A nanobody on a sulfocyanin-like domain: reading an interface change by change

The target is the sulfocyanin-like C-terminal domain-containing protein from Rhodobacter sp. SW2, and the binder is a nanobody, a single antibody domain that reaches its target mainly through three loops, CDR1 to CDR3.

Target sequence: MTIVKRVFKYVLLPGALMAALAAPVLADTTVQAFLWDADQMENLATDLALGGTGDHSTAKFGVALSTDTVPAGKVTLAVTNMSENMFHEMLISPVPASGTLPLDPATGRVDEATGGSLGEVAEIEPGAKGTLTVDLTPGQYVVYCNLPGHWNAGMWSVLTVK
Starting binder sequence: QVQLQESGGGLVQAGGSLRLSCAASGITISDYYLAWYRQTPGKQRERIAIISPRGRTDYVDSVKGRFTISRDDAKNTMYLQMNSLIPEDTAVYYCNLSPENPFVDENFWGRGTQVTVSS

Backbone model:
């Protein structure tokens, strides 16, 4: 019976079970995201993480997050377009090693085929909502609108995944 | 010089239909939000329909299901199909171009066309 000898070799390695107990716990987290125009700043909650340069006096548009730091795992971004008159969208991409996304200077947009987007909520009407769920590993990510010129107008925020 | 020329307004009986047109010259509409506004005497101008450069639309509740905004970028023209008209739709209707790119400062208005819905 040649099969029995192959099964018996797995019983001889009891020390290997200690390595199997070290798997990290993946979290399931919801982040609220608010797409805003400069005129909407007074309507934001004061405890939101505001994106962009941190100086909102010159920003025309922005992304505010309910938190800027989440544990690794399944993350749901629940987005609200706060604008009264603008369509916006929400994408999420890893921050590349270069430190910036590859913007096309002719359009003021990240090239979506090469920009590394993990997902999007496409064109969201004024006042409308959407959701996007992604599995995130540790690192830095950017949440942004990719309509023409909106990135340069300040419409991005960093999400840190630990 | 940018010009927006509205047409298709007039007098119509309740339950009737009109089609408004707005032809642009001196500007290419393809990168603009296109919108229709209306105004009654003594009230602020109200945006009733908007269409994005990619064709996404939004309407105020009072016209949803009755009005349809559309764009024909090849003809540099936008339209408002107005069905099931009621006397409360009586207003001056304005077409509007607004930039999607916030670094473009130009917002353009038509002169307006009267729509009158009789009971």
């Amino acid at each position: 019976m040649t099969i029995v000898k192959r099964v018996f070799k797995y019983v001889l390695l009891p020390g290997a079970l200690m390595a199997a107990l070290a798997a990290p716990v993946l979290a399931d987290t919801t982040v609220q995201a608010f797409l805003w125009d400069a005129d909407q700043m007074e309507n934001l909650a004061t405890d939101l993480a505001l994106g962009g340069t941190g100086d909102h006096s010159t920003a025309k548009f922005g992304v505010a997050l309910s938190t800027d730091t989440v544990p690794a795992g399944k993350v749901t971004l629940a987005v609200t377009n706060m604008s009264e008159n603008m369509f916006h969208e929400m994408l999420i991409s890893p921050v590349p090693a270069s430190g910036t996304l590859p913007l096309d200077p002719a359009t003021g947009r990240v090239d979506e085929a090469t920009g590394g987007s993990l997902g999007e909520v496409a064109e969201i009407e004024p006042g409308a909502k959407g959701t996007l769920t992604v599995d995130l590993t540790p690192g830095q990510y950017v949440v942004y609108c990719n309509l023409p010129g909106h990135w340069n107008a300040g419409m991005w925020s960093v999400l840190t995944v630990k | 010089q940018v010009q927006l020329q509205e047409s298709g307004g007039g007098l119509v009986q309740a339950g009737g239909s009109l089609r408004l047109s707005c032809a642009a010259s001196g500007i290419t509409i393809s990168d603009y939000y296109l919108a229709w506004y209306r105004q009654t005497p003594g009230k602020q101008r109200e945006r009733i329909a908007i269409i994005s450069p990619r064709g996404r639309t939004d309407y105020v509740d009072s016209v949803k299901g009755r009005f349809t905004i559309s764009r024909d970028d090849a003809k540099n023209t936008m339209y408002l199909q107005m069905n099931s008209l009621i006397p409360e739709d009586t207003a001056v209707y304005y077409c509007n171009l607004s930039p999607e790119n916030p670094f473009v400062d130009e917002n353009f208005w038509g002169r307006g066309t009267q729509v009158t819905v009789s009971s």

Both chains are numbered sequentially as shown, not by an antibody scheme. Every structure and every verdict on binding here is computed; none comes from an experiment.

The site on the target is mostly loop. It combines an acidic patch (Glu84, Glu123, Glu125), a greasy patch (Met86, Phe87, Leu147, Pro148) and a neighboring region formed by Lys60, Phe61, Gly149, His150, Asn152 and Ala153. In the starting model, binder CDR1 and CDR2 cover Phe87 and the acids, with Arg54 and Arg56 pairing with glutamates. CDR3 covers the rest through Glu100, Pro102 and Phe103.

Each step below tests changes on the best design so far, the incumbent.

1. The first step is R56Y + F103M. In the starting design, CDR2 Arg56 lies against target Phe87 and Glu123, hydrogen-bonds to the backbone of Glu123 and forms a salt bridge with Glu125. CDR3 Phe103 covers Lys60, Asn152 and Ala153. R56Y + F103M: predicted to be a much worse binder, so the starting design remains the incumbent. Neither new side chain is placed reliably, so there are no new contacts to read. One likely factor is that tyrosine lacks the positive charge arginine offers the acids.

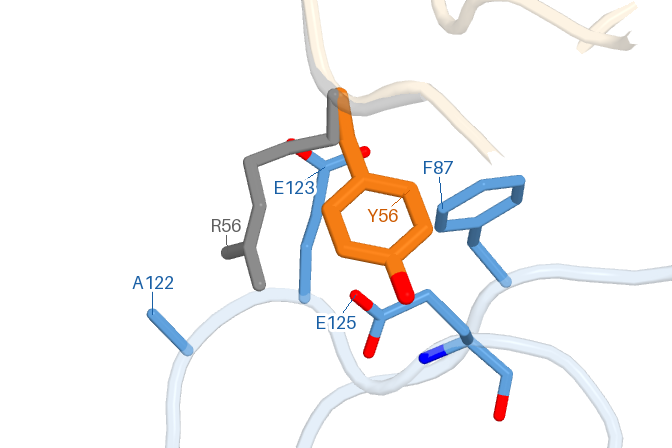
R56Y in close-up, with the old side chain in gray, the new one in orange, and target residues Phe87, Glu123 and Glu125 among those in blue. Each close-up shows one of several predicted models, with close polar atoms joined by dashes; the text follows the consensus of the predictions, so the two can differ.

2. Next comes L34V + D58S. Leu34, in CDR1, has no steady contact with the target; Asp58, in CDR2, sits against target Glu125. As far as binding the target goes, L34V + D58S is predicted to be beneficial, and it becomes the incumbent. Ser58 still touches Glu125 and now hydrogen-bonds to it, though Arg56 loses its salt bridge with that same acid. Val34 remains without contact. The probable reason is that serine removes a negative charge that faced another negative charge.

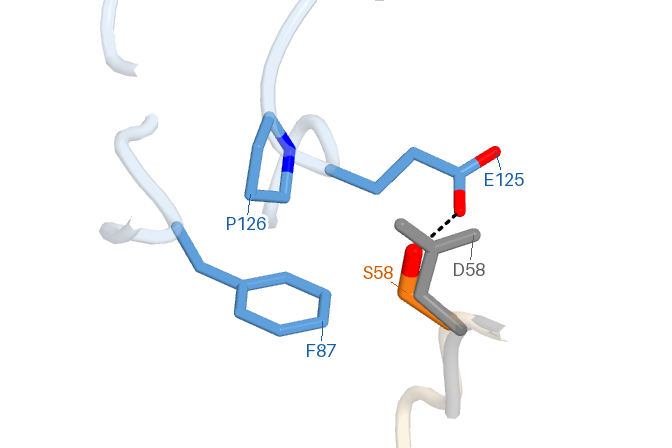
D58S in close-up, with target residues Phe87, Glu125 and Pro126.

3. This step is S52T + P102L. CDR2 Ser52 hydrogen-bonds to target Glu123, while CDR3 Pro102 nestles among Lys60, Phe61, Gly149 and His150. In terms of binding the target, S52T + P102L presumably makes the binder inferior to the incumbent, which stays. Thr52 keeps the hydrogen bond and adds contact with Phe87. Leu102 keeps Phe61 and His150 and gains a backbone-to-backbone hydrogen bond with Pro148, but loses Lys60 and Gly149. Phe103 also leaves Lys60 and touches Gly149 instead. Weaker cover over Lys60 may be part of the cost, though the two changes cannot be separated.

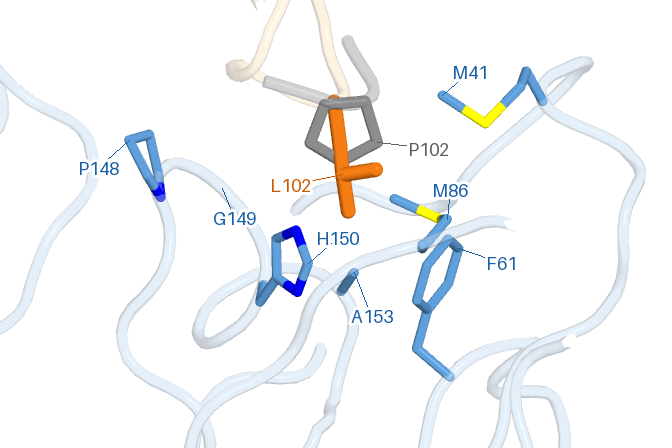
P102L in close-up, with target residues including Phe61, Pro148, Gly149 and His150.

4. Both changes here fall in CDR1: D31G + Y33L. Asp31 has no steady contact. Tyr33 lies on target Met86 and Phe87, and its side chain hydrogen-bonds to the backbone of Phe87. Predicted affinity class for D31G + Y33L: improved, and the pair is carried forward. Leu33 gives up the hydrogen bond but covers the same two residues. Nearby, Ser52 now touches Phe87 and Arg56 regains its salt bridge with Glu125. A plausible reading is that a purely greasy side chain suits this greasy patch, although D31G may contribute too.

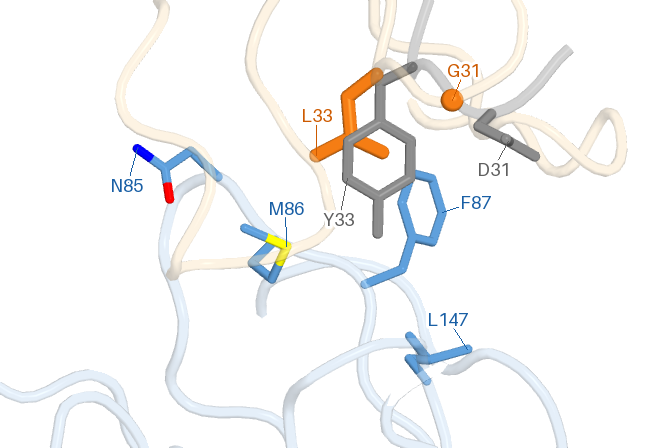
Y33L + D31G in close-up, with target residues including Met86 and Phe87.

5. The step returns to CDR2 with R56K + S58N. Arg56 touches Phe87, Glu123 and Glu125, with a hydrogen bond to the backbone of Glu123 and a salt bridge to Glu125; Ser58 touches Phe87 and hydrogen-bonds to Glu125. Relative to the incumbent, R56K + S58N is predicted to make the binder a far poorer binder of the target, and it is dropped. Lys56 keeps only the contacts with Phe87 and Glu123. Asn58 keeps its hydrogen bond and reaches Pro126, but leaves Phe87. Lysine is as positive as arginine, so charge alone is probably not enough at position 56.

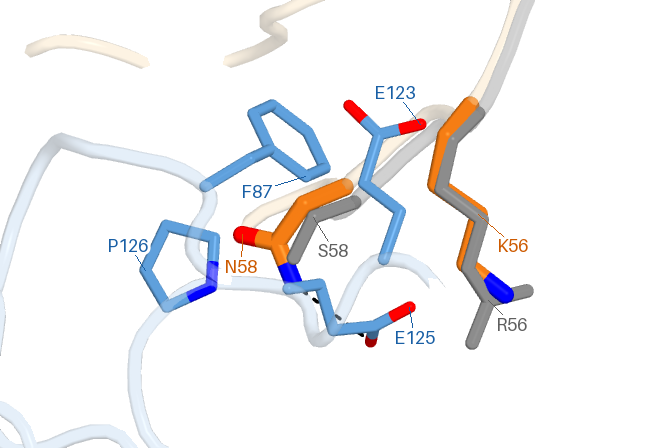
R56K + S58N in close-up, with target residues Phe87, Glu123, Glu125 and Pro126.

6. Now L33I + T57A. Leu33 covers Met86 and Phe87, and CDR2 Thr57 only grazes Phe87 and Glu125. Predicted outcome of L33I + T57A: leaves the complex with the target about unchanged, so the incumbent stays. Ile33 covers the same pair, and Ala57 grazes Glu125 alone. Elsewhere, Glu100 picks up Leu147 while Ser58 loses its hydrogen bond to Glu125. Leucine and isoleucine are equally greasy and the same size, which fits the lack of a clear difference.

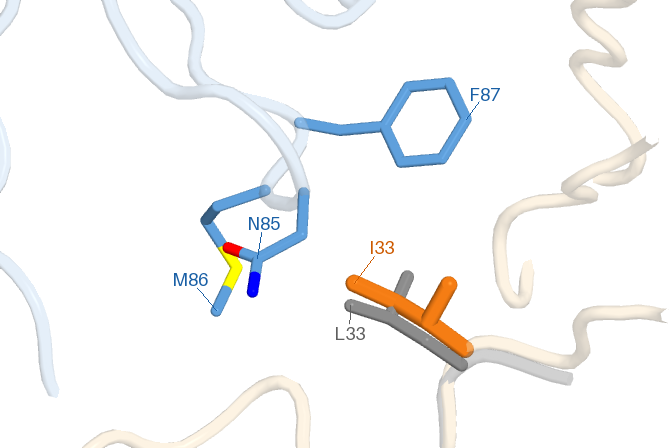
L33I in close-up, with target residues Asn85, Met86 and Phe87.

7. T57A appears again, this time with a CDR3 partner: T57A + S98K. Thr57 grazes Phe87 and Glu125; Ser98 has no steady contact. T57A + S98K: predicted to be a better binder, and the new incumbent. Ala57 makes the same light contacts as threonine did, while Lys98 now lies against Asn85 and Met86. The long lysine side chain probably reaches a surface that serine could not. T57A made no clear difference beside L33I, which points toward S98K without proving it.

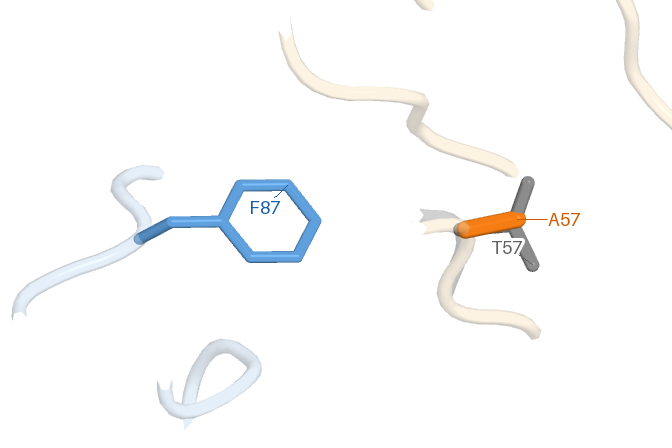
T57A in close-up, with target residue Phe87.

8. This step is I50V + E100M. CDR2 Ile50 touches Asn85 and Phe87. CDR3 Glu100 touches Leu147, hydrogen-bonds through its backbone to His150, and sits near Glu123, a like charge. As far as binding the target goes, I50V + E100M is predicted to be strongly detrimental, and the incumbent stays. Val50 loses Asn85, as expected of a smaller side chain, while Met100 keeps both Leu147 and the backbone bond. Ser58 loses its hydrogen bond to Glu125, and framework Arg47 gains Asn85. These modest shifts do not fully explain so large a drop.

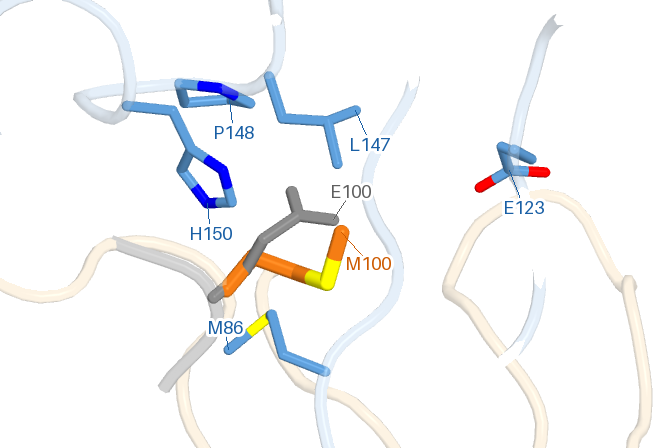
E100M in close-up, with target residues including Glu123, Leu147 and His150.

9. Two CDR3 residues change in E100D + F103L. Glu100 holds Leu147 and the backbone bond to His150; Phe103 covers Lys60, Asn152 and Ala153. In terms of binding the target, E100D + F103L presumably makes the binder far inferior to the incumbent, which is kept. Asp100 merely brushes Pro148 and His150, and Leu103 brushes Ala153. Pro102 shifts from Lys60 toward Met86. Both new side chains are smaller than the old ones, which likely costs cover across this loop.

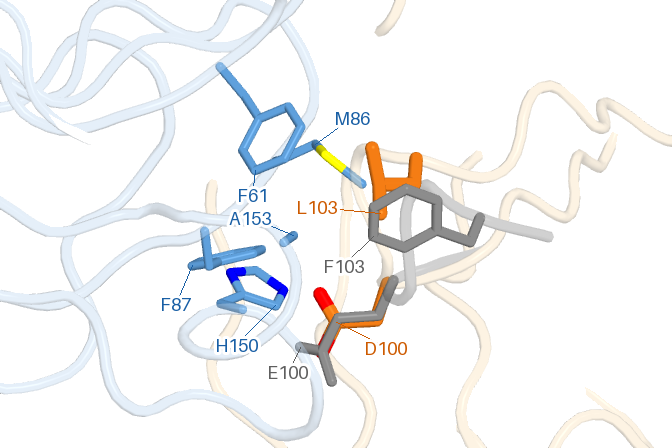
F103L + E100D in close-up, with target residues including Met86, His150 and Ala153.

10. The same two positions change again in E100R + F103S, starting from the same contacts. Predicted affinity class for E100R + F103S: severely compromised, and the incumbent stands. Neither new residue is placed reliably, so the contacts give no explanation. Small, polar serine probably cannot replace the broad greasy ring of Phe103, but the share owed to E100R is unknown.

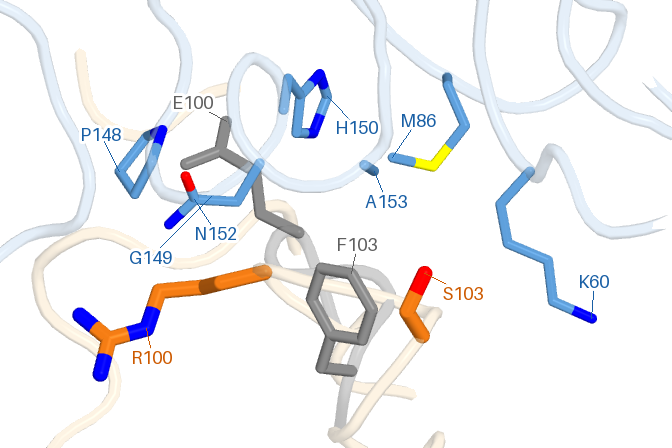
E100R + F103S in close-up, with target residues including Lys60, His150, Asn152 and Ala153.

11. Back in CDR2, the step is I50H + S58Y. Ile50 touches Asn85 and Phe87; Ser58 touches Phe87 and Glu125 and hydrogen-bonds to the latter. Relative to the incumbent, I50H + S58Y is predicted to make the binder a far poorer binder of the target, and it is not kept. His50 retains both contacts. Tyr58 meets Glu125 and Pro126 but loses Phe87 and the hydrogen bond. Leu33 also leaves Met86, Lys98 leaves Asn85, and Arg47 loses its bond to the backbone of Glu84 while touching Asn85. The bulk of tyrosine may be what disturbs this area.

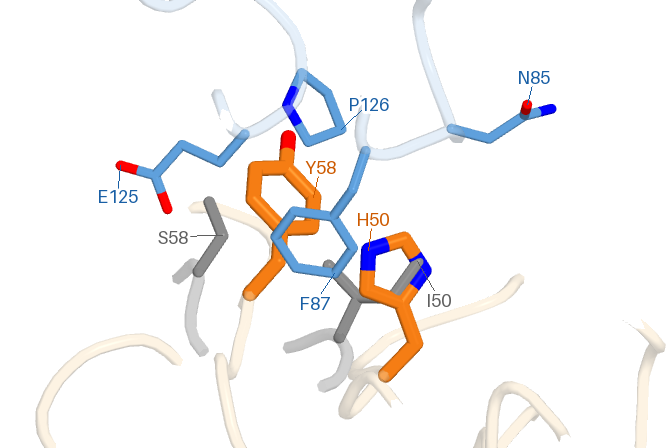
S58Y + I50H in close-up, with target residues Asn85, Phe87, Glu125 and Pro126.

12. S58Y returns with a different partner: S58Y + E100S. Ser58 and Glu100 start with the contacts already described, to Phe87 and Glu125 and to Leu147 and His150. Predicted outcome of S58Y + E100S: strongly destabilizes the complex with the target, so the incumbent stays. Neither new side chain has a trustworthy position, and the contacts cannot say which change matters more.

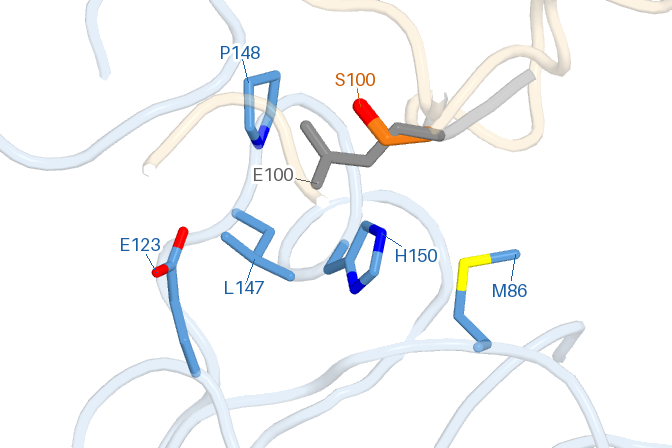
E100S in close-up, with target residues including Glu123, Leu147 and His150.

13. The next pair is I51V + S52R. Ile51 only skims Phe87; Ser52 touches Phe87 and hydrogen-bonds to Glu123. I51V + S52R: predicted to be a worse binder, and the incumbent remains. Arg52 forms a salt bridge with Glu123, but Arg54 loses its own to the same acid. Glu100 is no longer close to Glu123, and Val51 has no steady contact. The new arginine probably competes with one already doing the job.

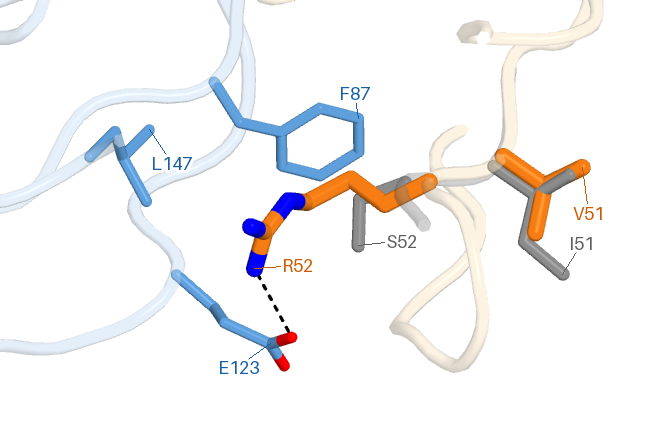
S52R + I51V in close-up, with target residues Phe87, Glu123 and Leu147.

14. CDR3 changes twice in K98V + E100S. Lys98 lies on Asn85 and Met86; Glu100 touches Leu147 and makes its backbone bond to His150. As far as binding the target goes, K98V + E100S is predicted to be highly detrimental, and it is set aside. Val98 just skims Asn85. Ser100 keeps the backbone bond but loses Leu147. Both replacements are shorter, so lost reach is a reasonable inference.

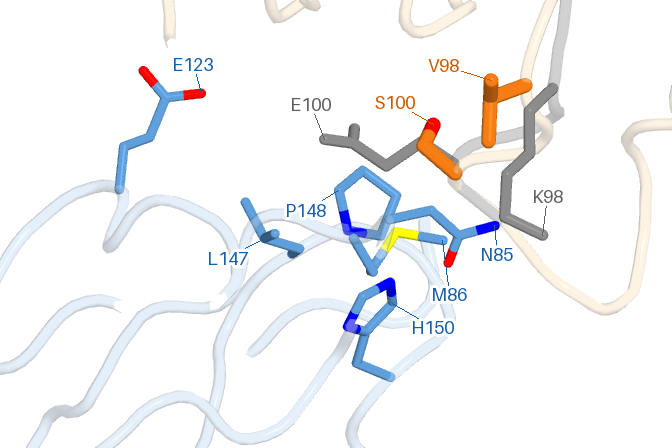
E100S + K98V in close-up, with target residues including Asn85, Met86, Leu147 and His150.

15. The last step is A57T + K98R, which restores the original threonine. Ala57 grazes Phe87 and Glu125; Lys98 covers Asn85 and Met86. In terms of binding the target, A57T + K98R presumably makes the binder roughly on par with the incumbent, which is retained. Thr57 grazes the same residues, and Arg98 keeps Asn85 but not Met86. Arginine and lysine are both long and positively charged, which may be why they serve about equally.

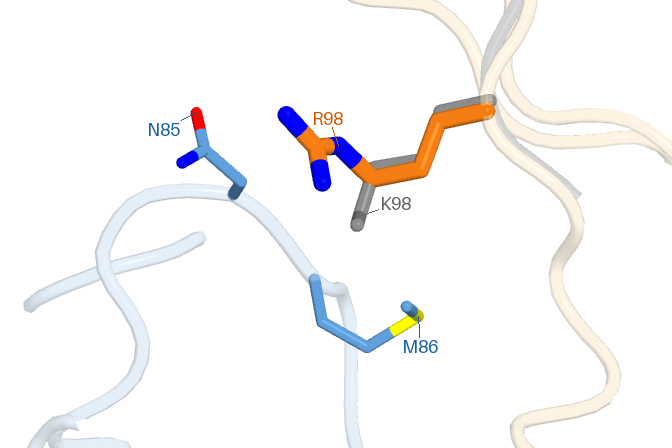
K98R in close-up, with target residues Asn85 and Met86.

The overall best is therefore the design from step 7, which carries D31G, Y33L, L34V, T57A, D58S and S98K. It is predicted to bind far better than the starting design.

Final binder sequence: QVQLQESGGGLVQAGGSLRLSCAASGITISGYLVAWYRQTPGKQRERIAIISPRGRASYVDSVKGRFTISRDDAKNTMYLQMNSLIPEDTAVYYCNLKPENPFVDENFWGRGTQVTVSS

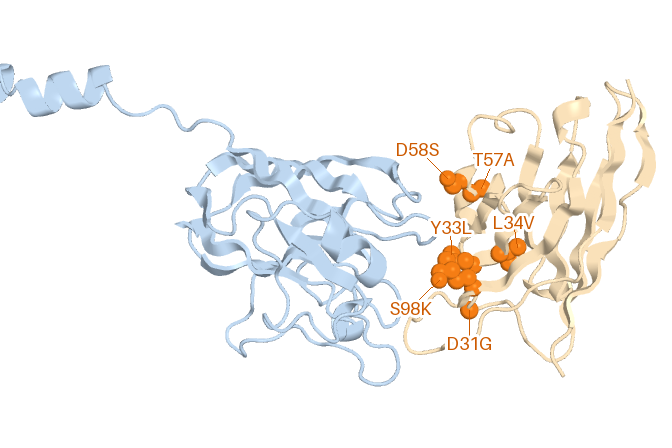
The whole final complex, with the target in pale blue, the binder in pale orange, and the side chains that differ from the start as orange spheres.

What does this target want from a binder? The predictions favor a greasy residue at position 33 over Met86 and Phe87, where leucine and isoleucine look interchangeable. At 56 they favor arginine, which can both pair with the acids and hydrogen-bond; tyrosine and lysine both came with large losses. Position 58 seems to want something small, polar and uncharged beside Glu125: serine replaced aspartate to advantage, while asparagine and tyrosine appeared only in poorer pairs. Position 52 is best left as serine, since Arg54 already serves Glu123.

In CDR3, a long, positively charged residue at 98 suits Asn85 and Met86. Phe103 is best kept, as methionine, leucine and serine all came with large losses, and Pro102 looks worth keeping on thinner evidence. Glu100 is the puzzle: it sits near a like charge, yet every replacement came with a large loss. The same holds for both replacements of Ile50. Because those changes always had partners, the advice to keep these residues is cautious. Above all, avoid adding negative charge near Glu123 and Glu125, and avoid trimming the side chains that cover the greasy patch.